The target was the molybdopterin synthase sulfur carrier subunit from Lichtheimia.

Target sequence: MSVQVLYFAGAHDITHIKSEEIAIPPSQSAWTLEALINQLVQKYGDELAKLFEQCMFAVNMEAIDKENTRHVILKPGDEIGIIPPVSGG

Starting nanobody, numbered sequentially along the chain: QVQLQESGGGLVQAGGSLRLSCAASGTIGSIKVAGWYRQAPGKERELVAGILIAPYIKYADSVKGRFTISRDNAKNTVYLQMNSLKPEDTAVYYCAVSTRPYGIRPKYFDYWGQGTQVTVSS

This is the structural model for those sequences.
Amino acid sequence: MSVQVLYFAGAHDITHIKSEEIAIPPSQSAWTLEALINQLVQKYGDELAKLFEQCMFAVNMEAIDKENTRHVILKPGDEIGIIPPVSGG
Amino acid sequence: QVQLQESGGGLVQAGGSLRLSCAASGTIGSIKVAGWYRQAPGKERELVAGILIAPYIKYADSVKGRFTISRDNAKNTVYLQMNSLKPEDTAVYYCAVSTRPYGIRPKYFDYWGQGTQVTVSS
């Protein structure tokens, strides 16, 4: 069981892939968007962590406020968008 | 004031194609979110395709591989190319746009068209 993470714009420049599937940890009954974000930072390092300060995150194409990431429970099949700021505006 | 006008609907045989256009008139800023919804008789309005921020696009499962959403920001126009049409695609199709990237659910759209009928005969 997994979720799919999509990397747009500058996020793709850091990961060098447009998307990846990330397995839901079998020992967690409630895996949050915050936990996923922290896992990605561990995987890709400080460059991604810095980008995440400016990113919009979406779950199933709905934008999630950064203070709410710890409250969003991820489910199998969820799609997470990593969307850096749109340049020019 | 901004007005959305859909065009390109009509009657088509199964297996055929249609291209819907949705032109924004008036002064509108940069479109961030665009979508096509449809409503068949006796059913609730459903998302067909949406663009949250290019190139982040979602399609309903029933139309993947057959429909393509696109937009031309220079013309403030949103398109839906519909190929391999089936009778179950029969519905009124609505375009919607927003200049804010909050999501593709109906409540996030600032502007809606009046709808265009698509009828697919068997």

The structures and binding effects described here, however plausible, were computed and not measured.

## Variant 1

For the variant carrying p.Tyr56Asp and p.Ile57Tyr, predicted binding weakened relative to the starting nanobody, which remained the reference (the best design so far). In CDR2, Tyr56 had lain against target Leu6, Phe8, Met61, Glu79, Gly81 and Ile83 and hydrogen-bonded to Glu79, while Ile57 only grazed Met61. The variant could not be placed reliably. A small acid probably suited this largely hydrophobic patch poorly, though either mutation could have contributed.

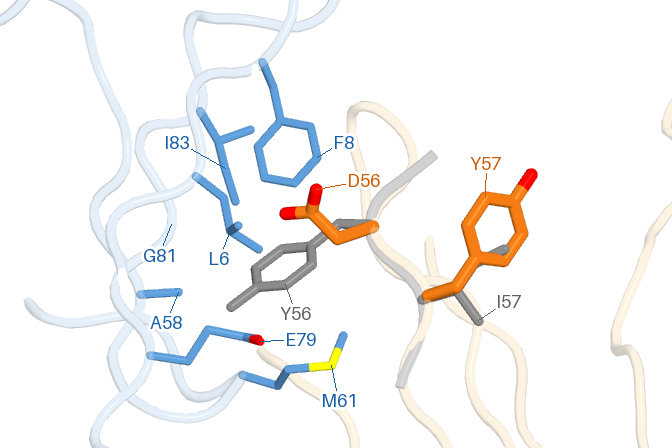
Mutations p.Tyr56Asp and p.Ile57Tyr overlaid on the reference pose near target Leu6, Phe8 and Met61, with old side chains gray, new ones orange and target residues blue. Each close-up shows one of several predicted models, with close polar atoms joined by dashes; the text goes by what most predictions agree on, which may be fewer bonds.

## Variant 2

Together, p.Ile51Thr and p.Gly103Tyr made the nanobody a worse predicted binder. Ile51 in CDR2 had made no lasting target contact, and Gly103 in CDR3 had just brushed target Met61 and Glu62. No dependable pose emerged. Tyrosine may have crowded the interface, or threonine may have unsettled the nanobody itself.

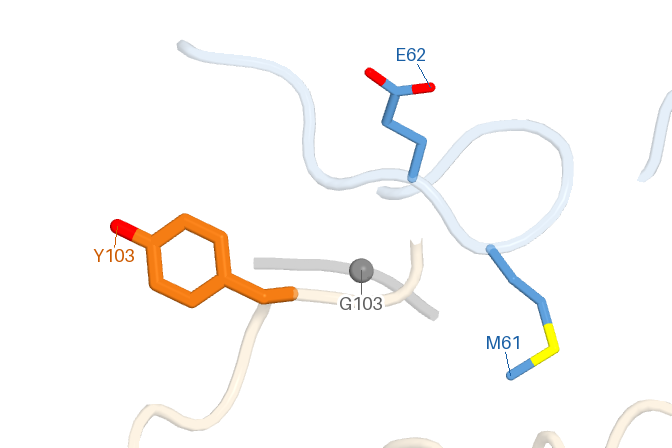
Mutation p.Gly103Tyr overlaid on the reference pose beside target Met61 and Glu62.

## Variant 3

When p.Tyr56Asn and p.Gly103Lys were modeled, the complex was destabilized, and its geometry became uncertain. Asparagine lacked the ring that had covered the target's hydrophobic patch, while lysine added bulk and charge beside target Met61 and Glu62. Their effects could not be separated.

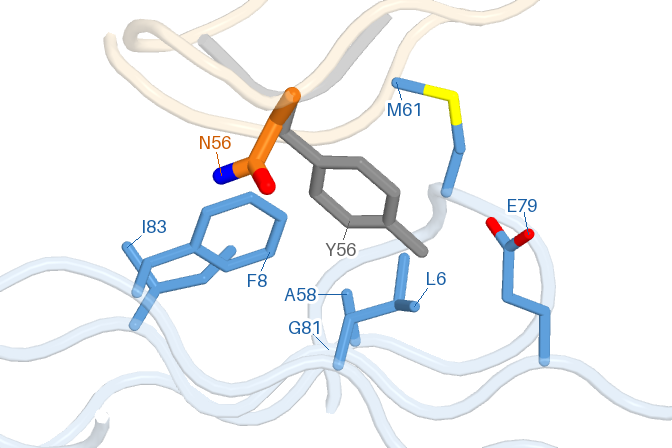
Mutation p.Tyr56Asn overlaid on the reference pose near target Leu6, Phe8 and Glu79.

## Variant 4

In silico, p.Ile104Met with p.Arg105Phe lowered affinity. In CDR3, Ile104 had rested on target Met61, and Arg105 had formed a salt bridge with target Glu62. The new binding mode was unresolved, but methionine preserved hydrophobic character whereas phenylalanine could not pair with an acid, making the lost charge the likelier cause.

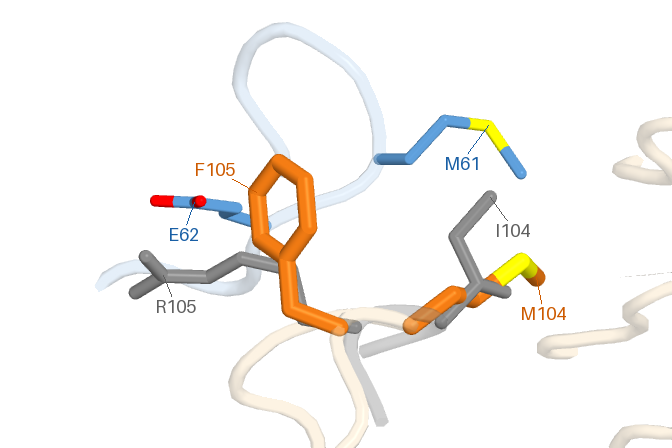
Mutations p.Arg105Phe and p.Ile104Met beside target Met61 and Glu62.

## Variant 5

The p.Leu52Gly variant was expected to bind more weakly than the reference. Leu52 in CDR2 had nestled against target Met56 and Met61, and without it no convincing pose was found. Glycine presumably removed useful hydrophobic contact and may also have loosened the loop.

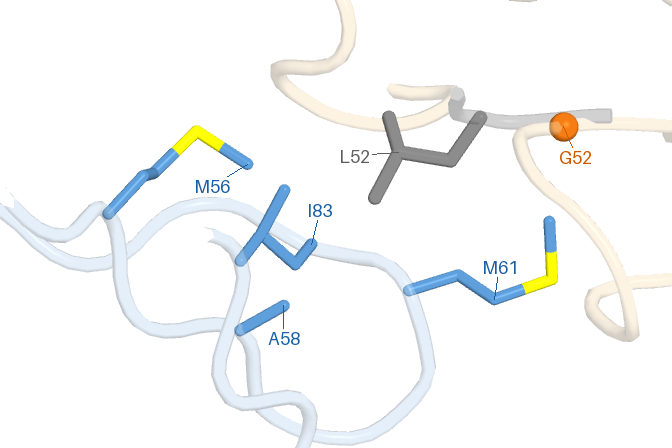
Mutation p.Leu52Gly near target Met56 and Met61.

## Variant 6

Combining p.Tyr56Phe and p.Arg105Gly gave a looser predicted binder, with no trustworthy placement. Phenylalanine kept the ring but lacked the hydroxyl for bonding to target Glu79, and glycine could not form the salt bridge to target Glu62. The pair therefore did not show whether phenylalanine alone was tolerated.

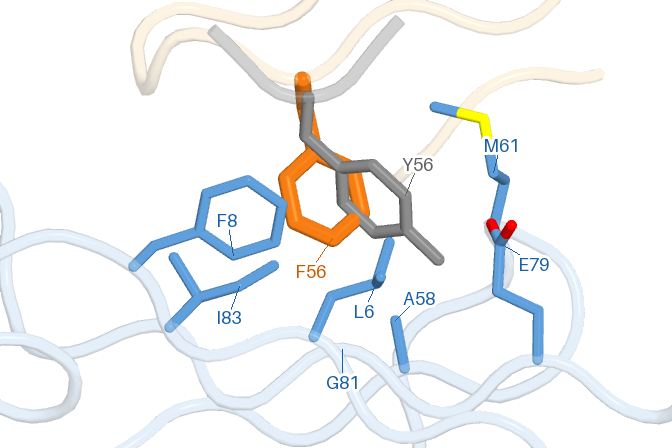
Mutation p.Tyr56Phe overlaid on the reference pose near target Phe8 and Glu79.

## Variant 7

With p.Tyr56Glu and p.Lys58Val, computed binding strength fell and the pose was left in doubt. Glutamate would have brought a negative charge to the hydrophobic patch, close to the target's own Glu79. Valine also shortened the CDR2 side chain that had leaned on target Met61. Either could have hurt.

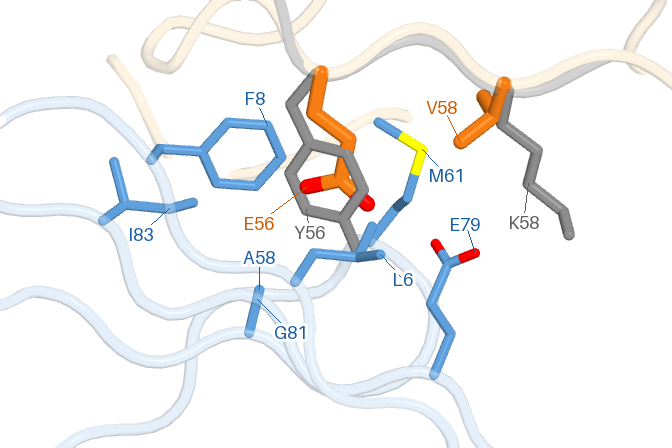
Mutations p.Tyr56Glu and p.Lys58Val overlaid on the reference pose near target Met61 and Glu79.

## Variant 8

On its own, p.Tyr56Trp made the nanobody a better predicted binder, and this variant became the reference. Tryptophan kept all of tyrosine's partners, including a hydrogen bond to target Glu79, and also reached target Ala58 and Asn60. Its larger ring system probably covered the hydrophobic face of the target's strands more completely.

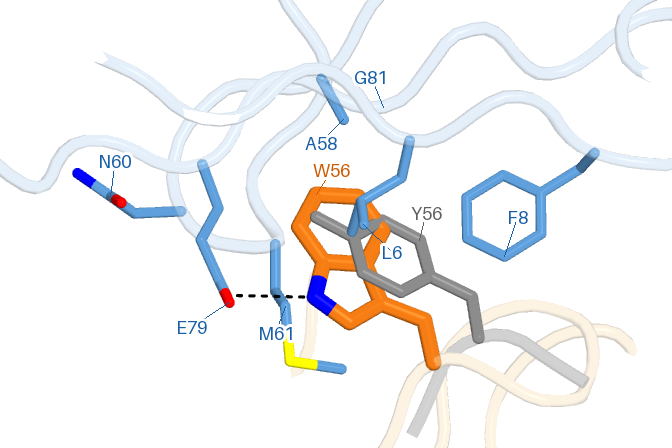
Mutation p.Tyr56Trp among target Leu6, Phe8, Ala58, Asn60, Met61 and Glu79.

## Variant 9

When p.Pro55Asp and p.Tyr102Lys were modeled, the complex was stabilized, and both were carried forward. In CDR2, Asp55 touched target Phe8 more lightly than proline had. In CDR3, Lys102 kept tyrosine's hydrogen bond to target Ala63, which ran between backbones and so required no particular side chain. These contacts did not explain the gain, and neither mutation could be credited alone.

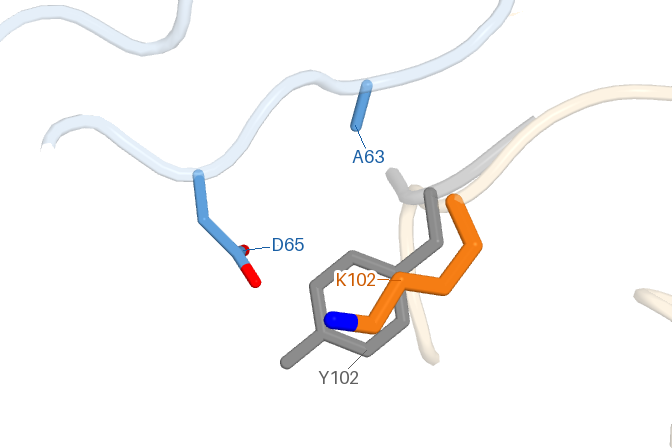
Mutation p.Tyr102Lys near target Ala63 and Asp65.

## Variant 10

In silico, p.Lys107Glu left affinity about the same and was not kept. Neither residue at this CDR3 position engaged the target consistently, which probably explained why even a charge reversal mattered so little.

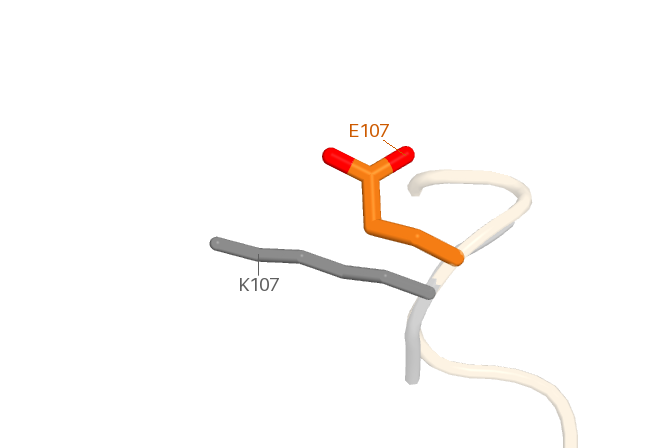
Mutation p.Lys107Glu, with no target residue close enough to be drawn.

## Variant 11

The variant with p.Ala54Pro and p.Pro101Val was expected to bind more tightly, and it became the reference. Position 54 in CDR2 stayed clear of the target, and Val101 in CDR3 met target Met56 as proline had. Elsewhere, the nanobody's Ile53 gained contact with target Phe8, while Trp56 drew away from target Asn60 and Glu79. Adding one proline and removing another may have adjusted the loops toward a better hydrophobic fit, though their separate roles were unknown.

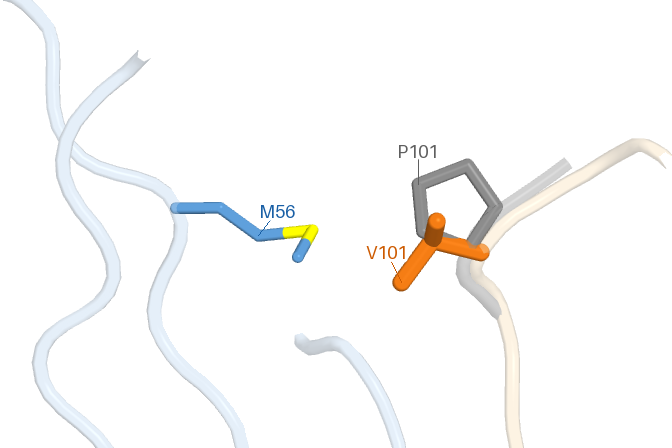
Mutation p.Pro101Val beside target Met56.

## Variant 12

Introducing p.Lys32Glu produced a looser predicted binder. Neither lysine nor glutamate at this CDR1 position held a persistent target contact, so the contacts offered no explanation. A longer-range electrostatic effect was one possibility.

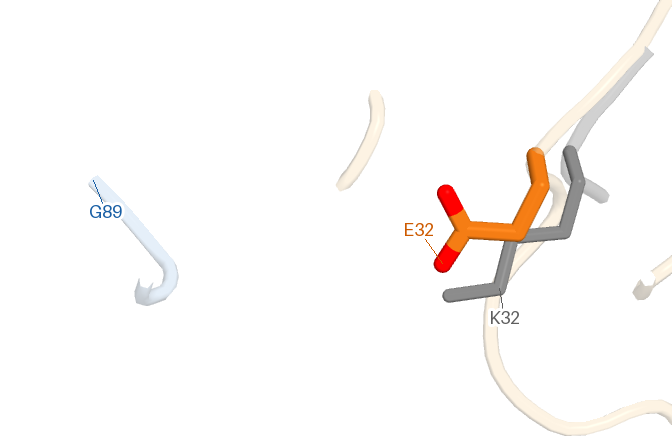
Mutation p.Lys32Glu with target Gly89.

## Variant 13

For the p.Ile104Met variant, predicted binding strength held roughly steady, and isoleucine was retained. Both hydrophobic side chains lay against target Met61. Although the reference had since changed, this tolerance pointed further toward p.Arg105Phe as the cause of the loss in variant 4.

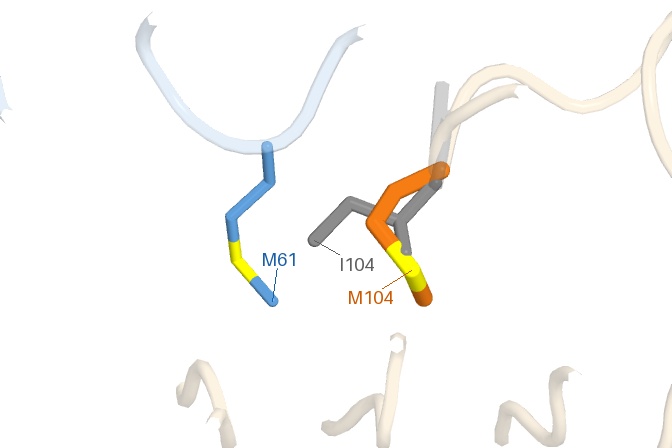
Mutation p.Ile104Met beside target Met61.

## Variant 14

The mutation p.Trp56Ile made the nanobody a far worse predicted binder, without a well-defined pose. Trp56 had spanned target Leu6, Phe8, Ala58, Met61, Gly81 and Ile83. Hydrophobicity alone apparently did not suffice, since a short, branched side chain could hardly cover the same area as a broad, flat ring.

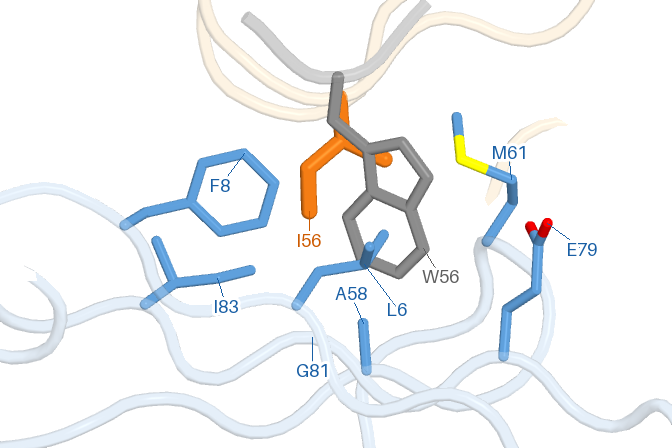
Mutation p.Trp56Ile near target Leu6, Phe8, Ala58 and Ile83.

## Variant 15

When p.Trp56Arg was modeled, the complex was strongly destabilized and no reliable arrangement remained. Arginine had length and could in principle have paired with target Glu79, but a flexible, charged side chain was probably a poor substitute for tryptophan on so nonpolar a surface.

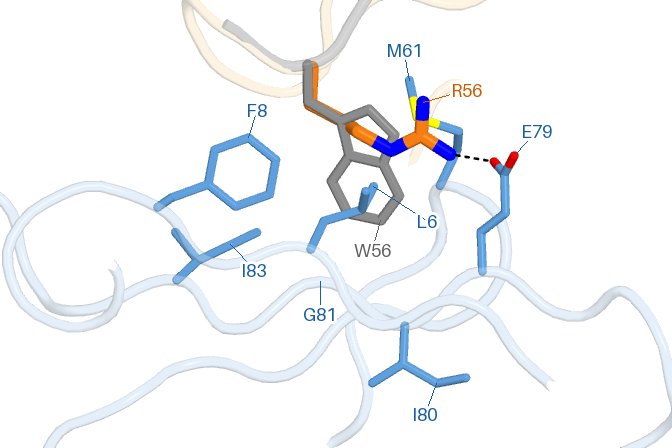
Mutation p.Trp56Arg near target Leu6, Phe8, Met61 and Glu79.

## Variant 16

In silico, p.Lys102Leu did not appreciably alter affinity, so lysine stayed. Leucine preserved the backbone hydrogen bond to target Ala63, as lysine and tyrosine had. A positive charge at this position therefore seemed dispensable.

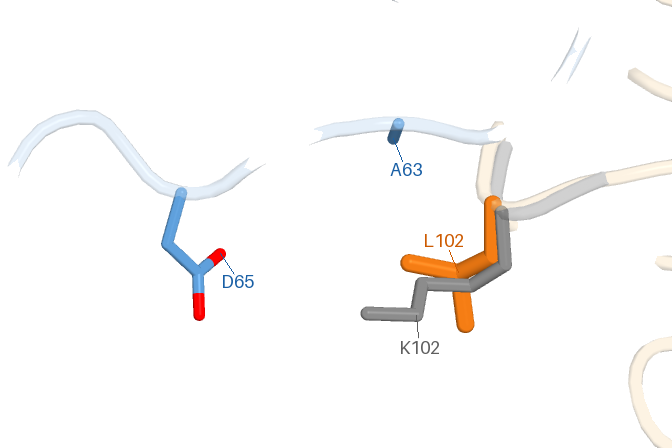
Mutation p.Lys102Leu near target Ala63 and Asp65.

## Variant 17

The p.Leu52Ile variant was expected to bind much more weakly than the reference. Isoleucine still touched target Met61, but the nanobody's Ile53 lost target Phe8 and Ile83, and Asp55 lost Phe8. Trp56 regained its contact and hydrogen bond with target Glu79, which did not compensate. Branching closer to the backbone may have nudged CDR2 out of its hydrophobic fit.

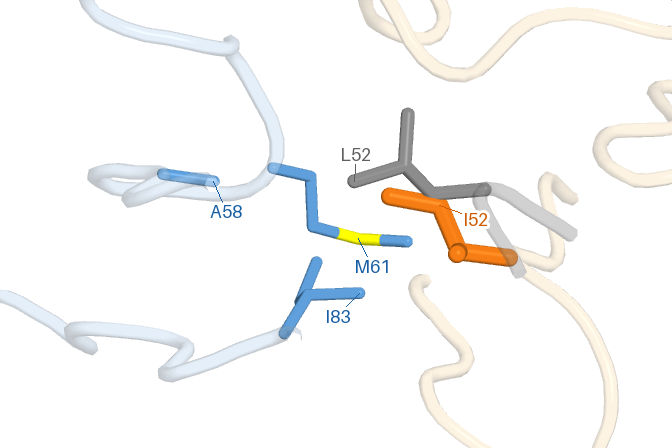
Mutation p.Leu52Ile near target Ala58, Met61 and Ile83.

## Variant 18

Pairing p.Leu52Ile with p.Tyr108His yielded a looser predicted binder than the reference. Ile52 stayed on target Met61, and His108 in CDR3 lay against target Glu62 as tyrosine had. Again, Ile53 lost target Phe8 and Ile83, while Trp56 bonded to target Glu79 and this time also touched Asn60. The penalty was smaller than for p.Leu52Ile alone, so histidine may have softened it, but it was not tested by itself.

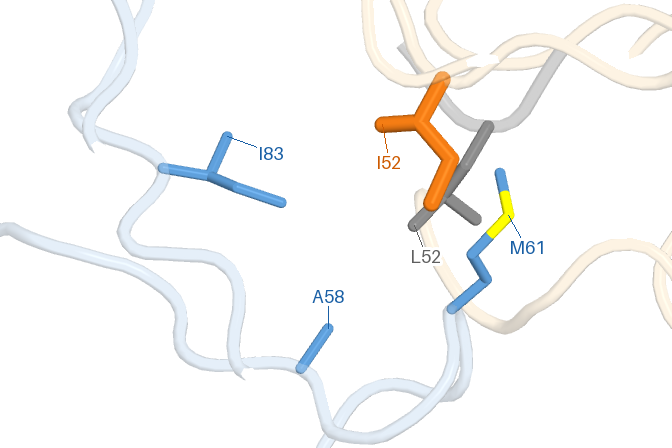
Mutation p.Leu52Ile, from the double variant, near target Ala58, Met61 and Ile83.

## Variant 19

With p.Lys102His and p.Gly103Leu, predicted binding strength dropped sharply. The pose shifted, with Leu103 pressing against target Met56, Ala63 and Ile83 and His102 losing the backbone bond to Ala63. In CDR2, Leu52 gained target Phe8 and Trp56 reached target Asn60 and bonded to Glu79, but Ile53 lost Phe8 and Ile83, and Asp55 lost Phe8. Because position 102 had accepted varied side chains, bulk at 103 was the likelier cause, with new contacts forming at the expense of the existing fit.

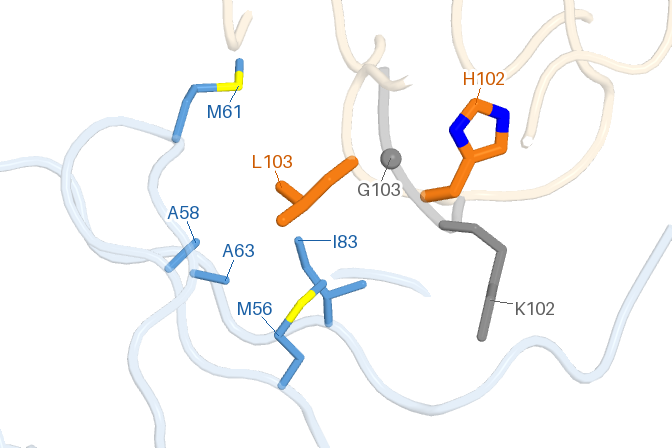
Mutations p.Gly103Leu and p.Lys102His near target Met56, Ala63 and Ile83, with the reference nanobody overlaid on the new pose.

## What the predictions favored

The best design was variant 11, which carried p.Ala54Pro, p.Pro55Asp, p.Tyr56Trp, p.Pro101Val and p.Tyr102Lys. It was predicted to bind far better than the starting nanobody, through a confidently modeled interface.

Final sequence: QVQLQESGGGLVQAGGSLRLSCAASGTIGSIKVAGWYRQAPGKERELVAGILIPDWIKYADSVKGRFTISRDNAKNTVYLQMNSLKPEDTAVYYCAVSTRVKGIRPKYFDYWGQGTQVTVSS

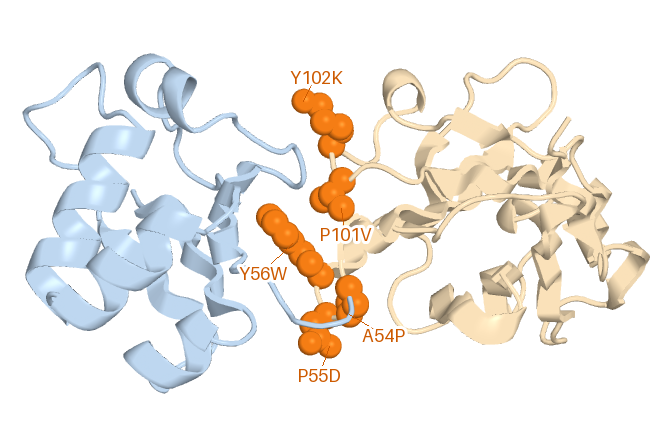
The final complex, with the target pale blue, the nanobody pale orange and the side chains that differed from the start shown as orange spheres.

Above all, the predictions favored a large aromatic residue at nanobody position 56, with tryptophan the best of those tried, covering the hydrophobic surface around target Leu6, Phe8 and Ile83. They favored leucine at 52 against target Met61, with Ile53 free to reach target Phe8 and Ile83. That fit appeared to matter more than a hydrogen bond to target Glu79, which the final design lacked and several weaker variants had.

In CDR3, the favored arrangement had Val101 against target Met56, a backbone bond from position 102 to target Ala63, and a hydrophobic residue at 104 against target Met61. Target Glu62 was met by Tyr108 and by a salt bridge from Arg105. Keeping Arg105 and Gly103 looked prudent, although both were replaced only in double variants.

The changes to avoid, by these predictions, were small, aliphatic or charged residues at nanobody position 56, glycine or isoleucine at 52, glutamate at 32, and probably bulk at 103.